# A minibinder against the cytochrome subunit of sulfide dehydrogenase

The starting design is a 64-residue helical minibinder that lays its first two helices against the cytochrome subunit of sulfide dehydrogenase from an unclassified Candidatus Kentron. All structures and effects on binding here are computed predictions, not measurements.

Target sequence: MKRTIGLLLLFTILGAGESHCAEILYSVLADGCGGCHGTKGVSAPHMPSIAGLNKDYLRTIMLQYKTDERSSTIMGRLARGYTDAQIDALASYFAAQTWVSPRQEVDQRLVRRGEKIHRDKCEMCHKDGGRYMDAKTPRLAGQAIAHLGIVLDEYRDEERRVVNKYMKKLMKKIRSKDVEALANFYASQR

Starting binder: MLEKFNRFRRIKAEILLGQYRDLVHEGADPEFQREVKDEARRFIVRHGISPEDFERLVEEYLAQ

Structure prediction before any mutation:
């Protein structure tokens, strides 16, 4: 941490060319995210992987944390510590990384149940078994199963403020046991 | 105590309590500590743990 801060200050002080200095600054800035989101945004089991997600999606999510539009525990506090330009730089950096699905255990009975629910209720937007992504739709395939389950259950929580009202309305029709099935299905998709 | 929660609510509760513990042990900003504890309290109490039992959970985590 202190060495990383020193390197950042050194490069800034030396006044390297904008493109060279910015590339170094962005990669050093992103290193601080790795404690939770893993090296280059490829996560360990409990935190969401963010490598390779859509840039505009990542940027929007971080700005929603910063303005408290999206509920959080830690991410809102962290996002308020960055300027909008730093958030854009972080979004650009992580969007440029390669997605890697972590190895994780799944219950095959729940996978089959989750696949049916996915086809019936989710595939129209979360296409290709959840591999599809765009500025508004995150990749779900291969995401950490705990993250998937927590986020899906949050959409069902009447007292949690969630940004996407369409997802909230849809998820209210999904039973608690079916949240686990969906999480197993998407975690099984690579 | 957290066994009452479904799997993902239990995992979230454990994450929140662990985050609070780590912030306290690291001597993080007191307001940040309070924000994380308050979020943990709201989540855990909303899902059926009494405020008194919540404080006992916190003490167990701080002792780790």
């Amino acid at each position: 941490m202190k060495r990383t801060i020193g390197l950042l200050l050194l490069f800034t002080i030396l006044g390297a060319g904008e493109s060279h200095c910015a590339e170094i600054l962005y990669s050093v800035l992103a290193d601080g995210c790795g404690g939770c989101h893993g090296t280059k945004g490829v996560s360990a089991p409990h935190m969401p992987s963010i490598a390779g997600l859509n840039k505009d999606y990542l940027r929007t999510i971080m700005l929603q944390y910063k303005t408290d539009e999206r509920s959080s525990t830690i991410m809102g506090r962290l996002a308020r510590g960055y300027t909008d330009a730093q958030i854009d730089a972080l979004a650009s950096y992580f969007a440029a990384q390669t997605w890697v699905s972590p190895r994780q255990e799944v219950d095959q009975r729940l996978v089959r149940r989750g696949e049916k629910i996915h086809r019936d209720k989710c595939e129209m937007c979360h296409k290709d078994g959840g591999r599809y992504m765009d500025a508004k739709t995150p990749r779900l395939a291969g995401q950490a199963i705990a993250h998937l389950g927590i986020v899906l259950d949050e959409y069902r929580d009447e007292e949690r403020r969630v940004v996407n009202k369409y997802m909230k309305k849809l998820m209210k029709k999904i039973r608690s046991k079916d949240v686990e099935a969906l999480a197993n299905f998407y975690a099984s998709q690579r | 105590m957290l066994e009452k929660f479904n799997r993902f609510r239990r995992i979230k509760a454990e994450i929140l309590l662990g985050q609070y513990r780590d912030l306290v042990h690291e001597g993080a900003d007191p307001e940040f500590q309070r924000e994380v504890k308050d979020e943990a309290r709201r989540f855990i109490v909303r899902h059926g743990i009494s405020p008194e039992d919540f404080e006992r959970l916190v003490e167990e985590y701080l002792a780790q």

The binder's first helix sets Phe8 into a largely hydrophobic patch around the target's Ala146 and Gly149, while Arg7, Arg9 and Lys12 pair with nearby acidic side chains. Its second helix runs from the target's Thr73, Ile74 and Arg77 to an acidic loop containing Asp157 and Glu159. Each variant is compared with the running best, initially this design.

## The second helix and the hydrophobic patch

The first variant changes binder Lys37 to Arg, which is predicted to be tolerated. Neither side chain makes a lasting contact with the target, and the positive charge is preserved. The edit is not kept.

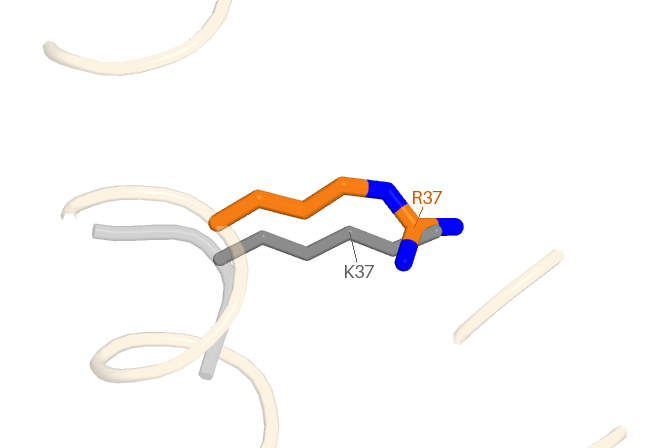
Lys37 to Arg, with the old side chain gray and the new one orange; target residues, blue in these close-ups, are too distant to appear here. In every panel, a dashed line is a polar contact in that particular model; the description keeps to bonds found in a majority of the models.

Changing binder Phe8 to Leu is predicted to be severely damaging. The ring lies against the target's Ile145, Ala146, Gly149, Ile150, Val179, Glu180 and Ala183, whereas the Leu variant cannot be placed on the target with confidence. Glycine and alanine leave room on a helix surface, which a broad ring probably fills better than leucine. Phe8 stays.

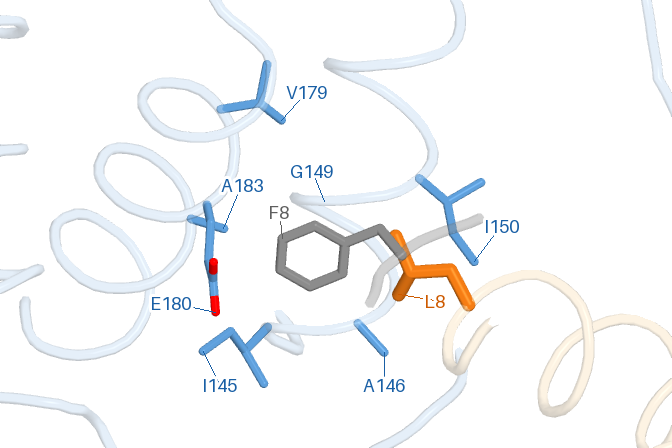
Phe8 to Leu amid the target's Ile145, Ala146, Gly149, Ile150, Val179, Glu180 and Ala183.

Next door, binder Arg7 to Thr is predicted to make little difference. The salt bridge to the target's Glu180 gives way to a glancing contact, while binder Glu39 gains a hydrogen bond to the backbone of target Thr73. The bridge appears dispensable, but the running best is unchanged.

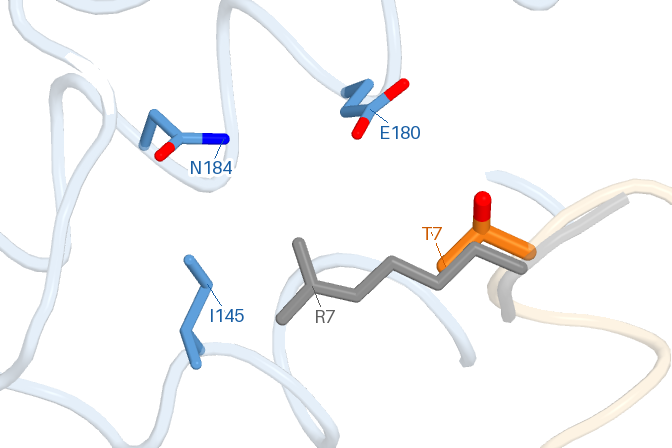
Arg7 to Thr near the target's Ile145, Glu180 and Asn184.

## The acidic loop

On the binder's second helix, Arg46 to His is predicted to be tolerated. Arginine forms salt bridges with the target's Asp157 and Glu159 and also rests against Glu159. Histidine keeps that packing and hydrogen-bonds to Asp157, so a full positive charge seems unnecessary. It is not adopted.

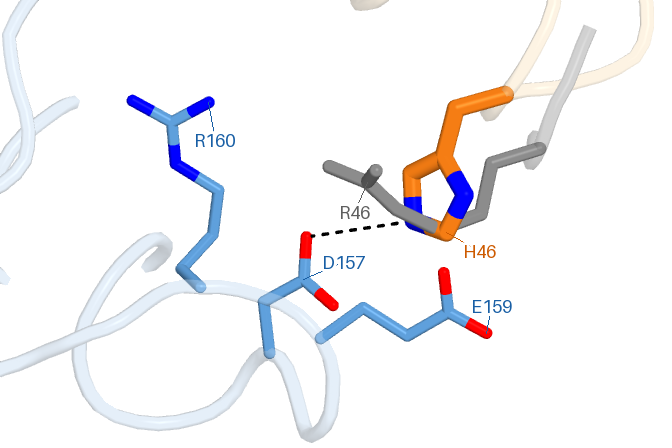
Arg46 to His beside the target's Asp157, Glu159 and Arg160.

The prediction for binder Arg46 to Gln is also neutral. Glutamine holds no steady contact with the loop, and binder Arg9 stops packing against target Asp153. Arginine's salt bridges may add little overall, as is common for charge pairs exposed to water. The starting design remains the running best.

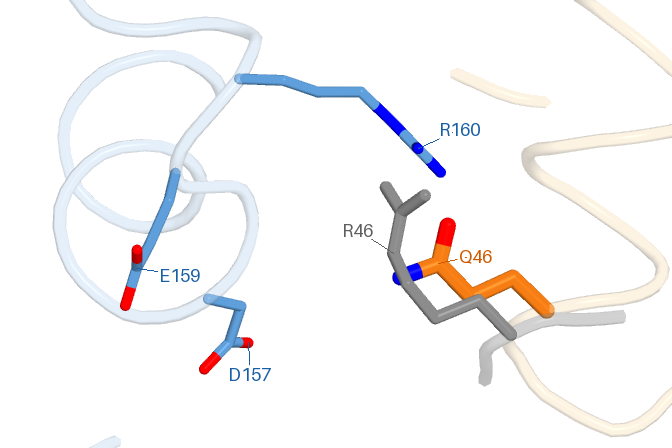
Arg46 to Gln with the target's Asp157, Glu159 and Arg160.

## The Thr73 region and the first helix

Binder Phe32 to Trp is predicted to be advantageous. Both rings on the second helix pack against the target's Ile74 and Arg77, but tryptophan adds a hydrogen bond to the backbone of Thr73. Its indole NH offers a donor that phenylalanine lacks, which plausibly explains the gain.

Elsewhere, binder Gln19 gains a hydrogen bond to target Thr73, binder Ile11 meets target Ile150, and binder Ile15 leaves target Met47. This variant becomes the running best.

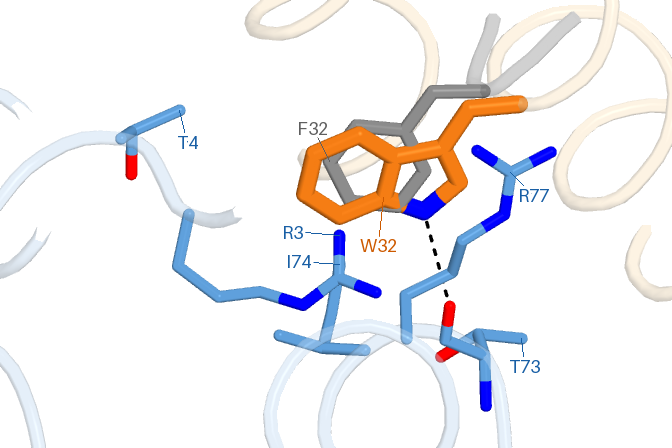
Phe32 to Trp against the target's Thr73, Ile74 and Arg77.

Replacing binder Arg9 with Phe is predicted to be damaging. Arginine sits close to the target's like-charged Arg156, but it also forms a salt bridge with Asp153, against which phenylalanine can only pack. A nonpolar ring is probably a poor partner for that carboxylate. Binder Arg42 gains bridges to the acidic loop, while Arg7 loses target Glu180 and Ile11 loses target Ile150. Arg9 is retained.

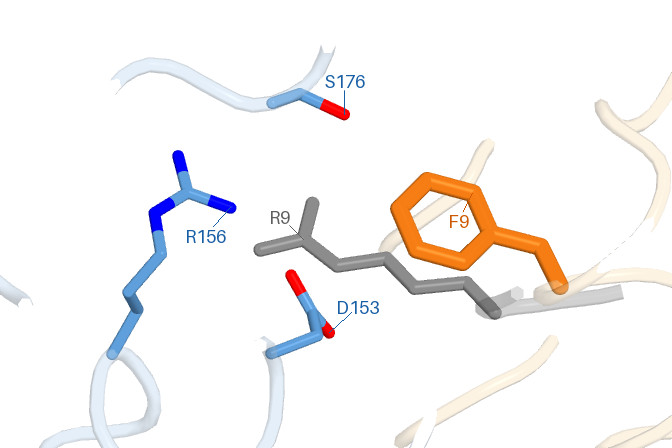
Arg9 to Phe near the target's Asp153, Arg156 and Ser176.

For binder Ile15 to Phe, the predicted effect is strongly damaging. Isoleucine only brushes the target's His46 and Ile150, and phenylalanine packs against Met47. However, binder Ile11 separates from target Ile150, and binder Val36 from target Thr73. The bulky ring may be propping the surfaces apart, and it is dropped.

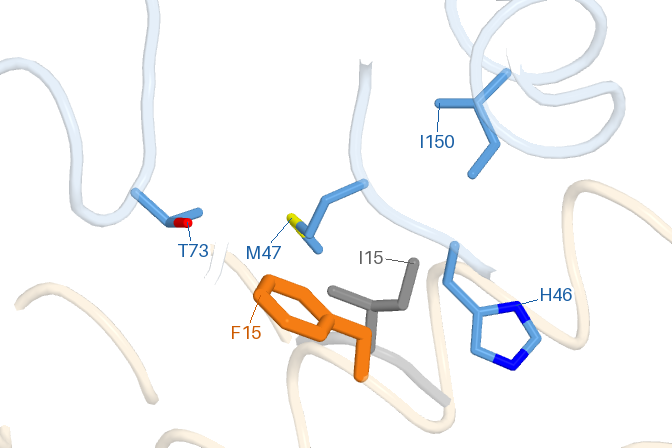
Ile15 to Phe among the target's His46, Met47, Thr73 and Ile150.

Reversing a charge, binder Arg7 to Glu is predicted to be damaging. The salt bridge to target Glu180 becomes a marginal contact, and binder Ile11 again loses target Ile150. Since threonine gave up the bridge without cost in the starting design, repulsion between the carboxylates is the likelier cause. The running best keeps Arg7.

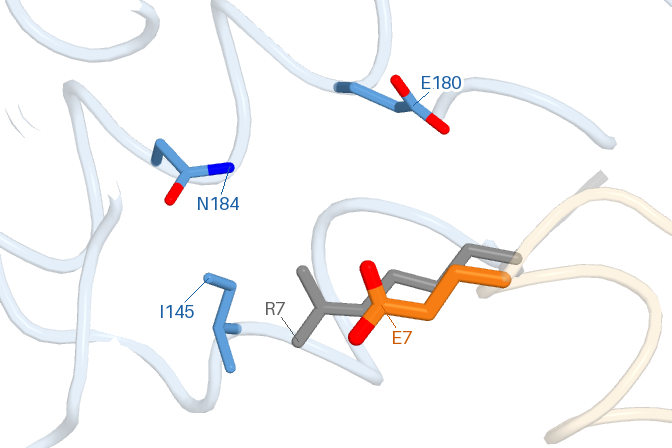
Arg7 to Glu near the target's Ile145, Glu180 and Asn184.

## The N-terminal loop and the acidic loop

In the binder's N-terminal loop, Phe5 to Leu is predicted to be advantageous. Neither residue touches the target consistently, so the contacts do not explain the result. Leu5 joins Trp32 in the running best.

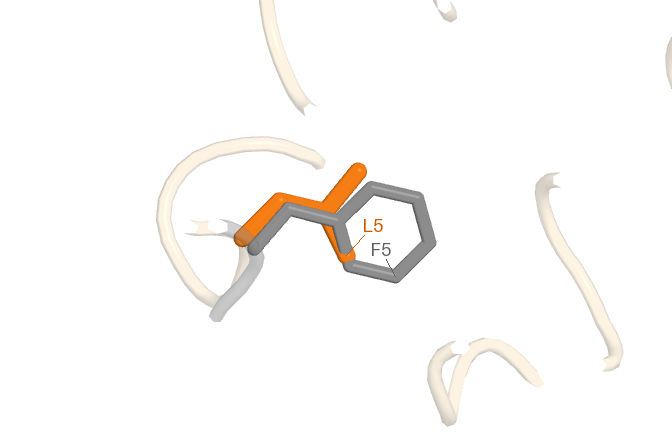
Phe5 to Leu, with no target residue near enough to be drawn.

Binder Arg46 to Tyr is predicted to be advantageous as well. In place of arginine's salt bridges, tyrosine packs against the target's Asp157 and Glu159 and hydrogen-bonds to the backbone of Glu158. Given the neutral results for histidine and glutamine, the benefit probably comes from a larger ring that can also reach the backbone.

Meanwhile, binder Arg42 picks up a bridge to target Asp157, binder Lys12 packs against target Glu154, and binder Arg7 releases target Glu180. Tyr46 is carried forward.

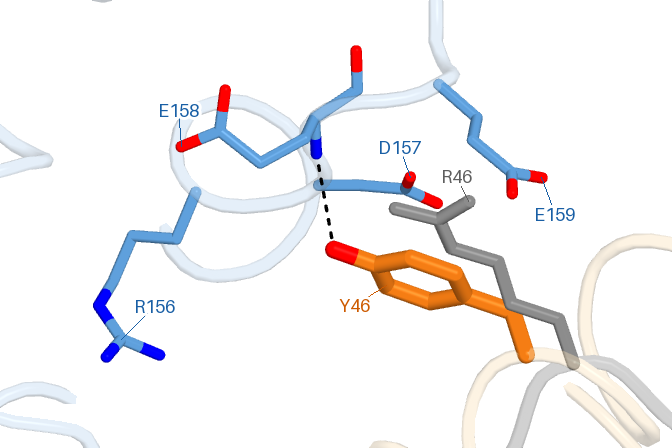
Arg46 to Tyr along the target's Arg156, Asp157, Glu158 and Glu159.

## Positions away from the interface

Near the end of the binder's third helix, Ala63 to Ser is predicted to be tolerated. Neither residue engages the target, so the added hydroxyl finds no partner there. It is not kept.

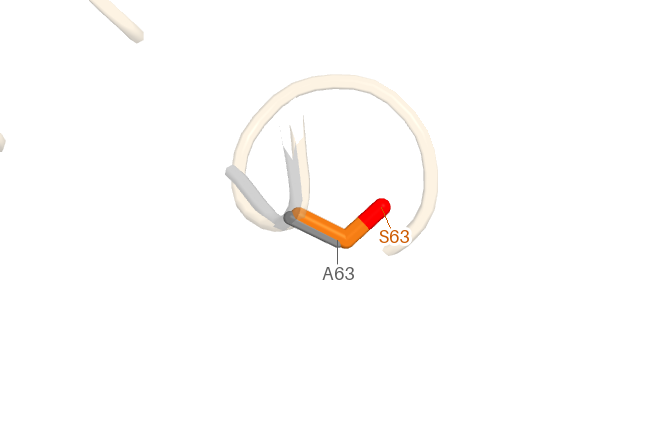
Ala63 to Ser, with no target residue close enough to show.

Little change is predicted for binder His25 to Arg, late in the first helix. Both side chains stay clear of the target. Binder Arg7 regains its bridge to target Glu180 and binder Leu16 packs against target Thr73, but the running best stands.

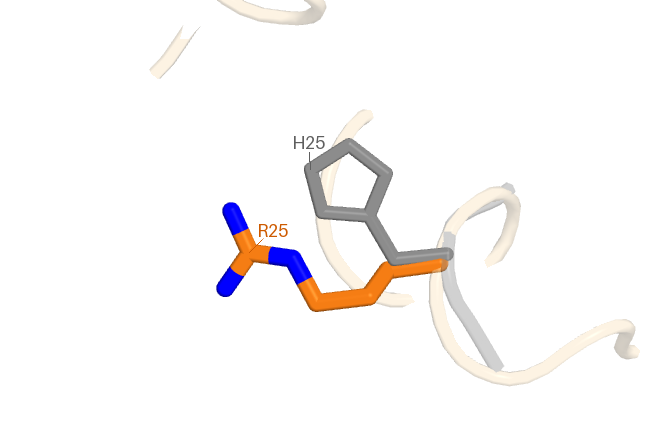
His25 to Arg, with no target residue within drawing range.

## The hydrophobic patch and the Thr73 region

Binder Phe8 to Leu, now alongside Leu5, Trp32 and Tyr46, is again predicted to be severely damaging. Phenylalanine covers the target's Ile145, Ala146, Gly149, Glu180 and Ala183, and with leucine no reliable bound arrangement emerges. The gains elsewhere apparently cannot replace this anchor, so Phe8 remains.

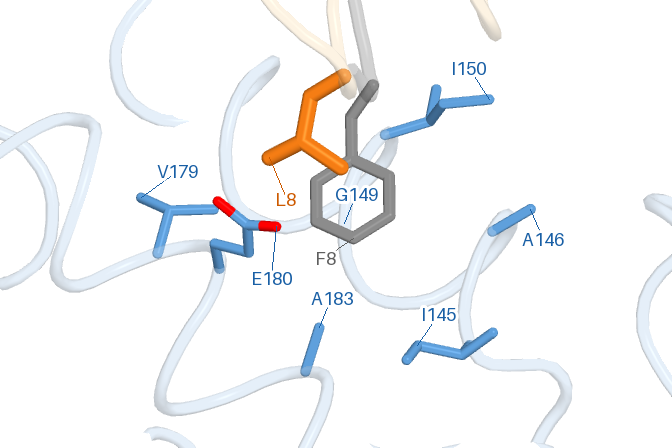
Phe8 to Leu in the target patch around Ile145, Ala146, Gly149, Glu180 and Ala183.

A strongly damaging effect is predicted for binder Trp32 to Glu. Glutamate might seem a natural partner for the target's Arg77, yet it hardly reaches it, and both the packing on Ile74 and the hydrogen bond to Thr73 disappear. Contacts also shuffle along the binder's first helix, where Gln19 loses its hydrogen bond to target Thr73 and Phe8 trades target Ile145 for Val179. This site seems to need aromatic surface more than opposite charge. Trp32 stays.

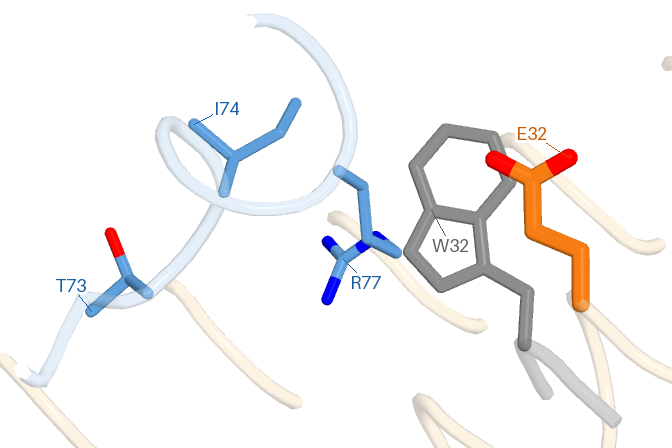
Trp32 to Glu beside the target's Thr73, Ile74 and Arg77.

Shortening binder Leu16 to Ala is predicted to be very damaging. Both residues only graze target Thr73, so direct contact explains little. Despite some new contacts elsewhere, the binder's Phe8, Ile11 and Lys12 lose packing against the target's Ile145, Ile150 and Glu154, respectively. Leucine may help hold the first helix in position, and it is retained.

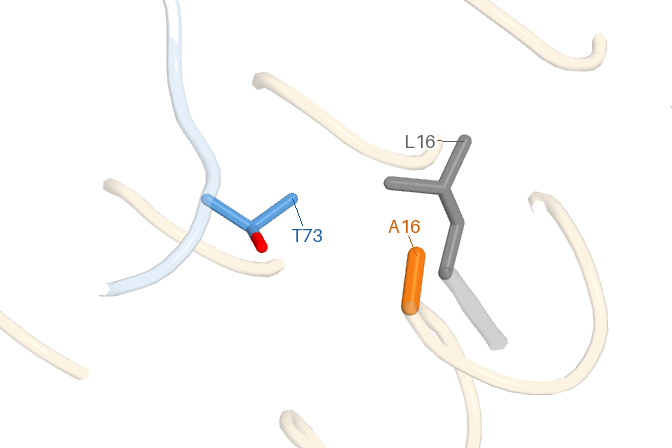
Leu16 to Ala next to the target's Thr73.

Binder Phe8 to Ile is predicted to be damaging. Isoleucine packs against the target's Gly149, Ile150, Val179 and Glu180 but gives up Ile145, Ala146 and Ala183, and binder Ile11 loses target Ile150. The penalty is smaller than with leucine, though neither branched side chain seems to fill the patch as the ring does. The edit is discarded.

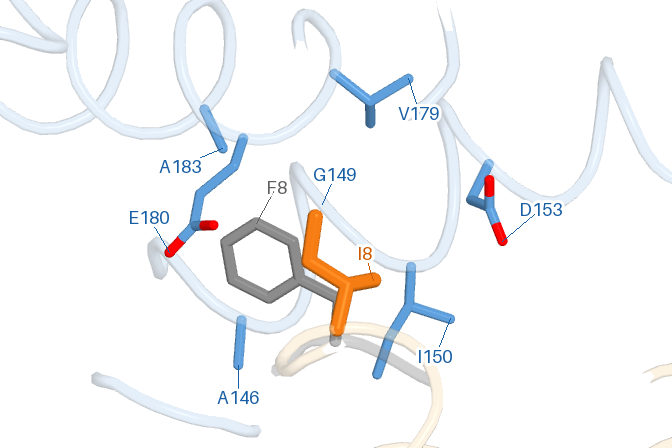
Phe8 to Ile among the target's Ala146, Gly149, Ile150, Val179, Glu180 and Ala183.

## What this target wants from a binder

The overall best design combines Phe5 to Leu, Phe32 to Trp and Arg46 to Tyr. Its interface is modelled with confidence and is predicted to be far better than the starting one.

Final binder: MLEKLNRFRRIKAEILLGQYRDLVHEGADPEWQREVKDEARRFIVYHGISPEDFERLVEEYLAQ

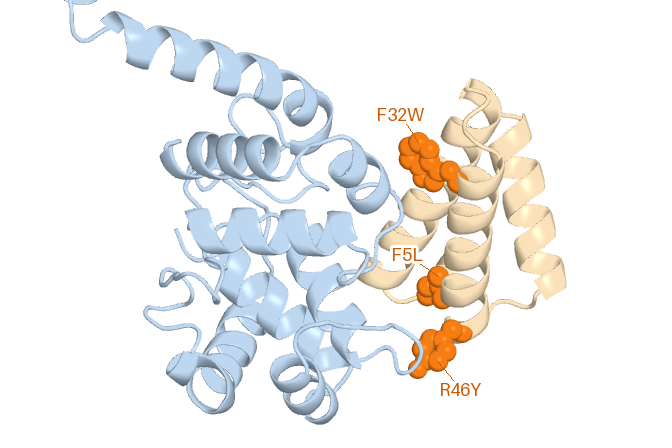
The final complex, with the target pale blue, the binder pale orange and the side chains that differ from the start as orange spheres.

The predictions favor aromatic side chains at three binder positions. Phe8 fills the target's patch around Ala146 and Gly149. Trp32 covers the target's Ile74 and Arg77, and Tyr46 lies on its acidic loop, each adding a hydrogen bond to the target backbone.

Around these, the predictions favor keeping binder Arg9 opposite target Asp153, with Ile15 and Leu16 on the first helix. They also prefer Leu to Phe at binder position 5, for unclear reasons. The binder's Lys12, Asp29, Glu35, Glu39 and Arg42 supply further modelled salt bridges, though no variant tests them directly.

The changes to avoid in the binder, as predicted, are Leu or Ile at position 8, an acid at 7 or 32, Phe at 9 or 15, and Ala at 16.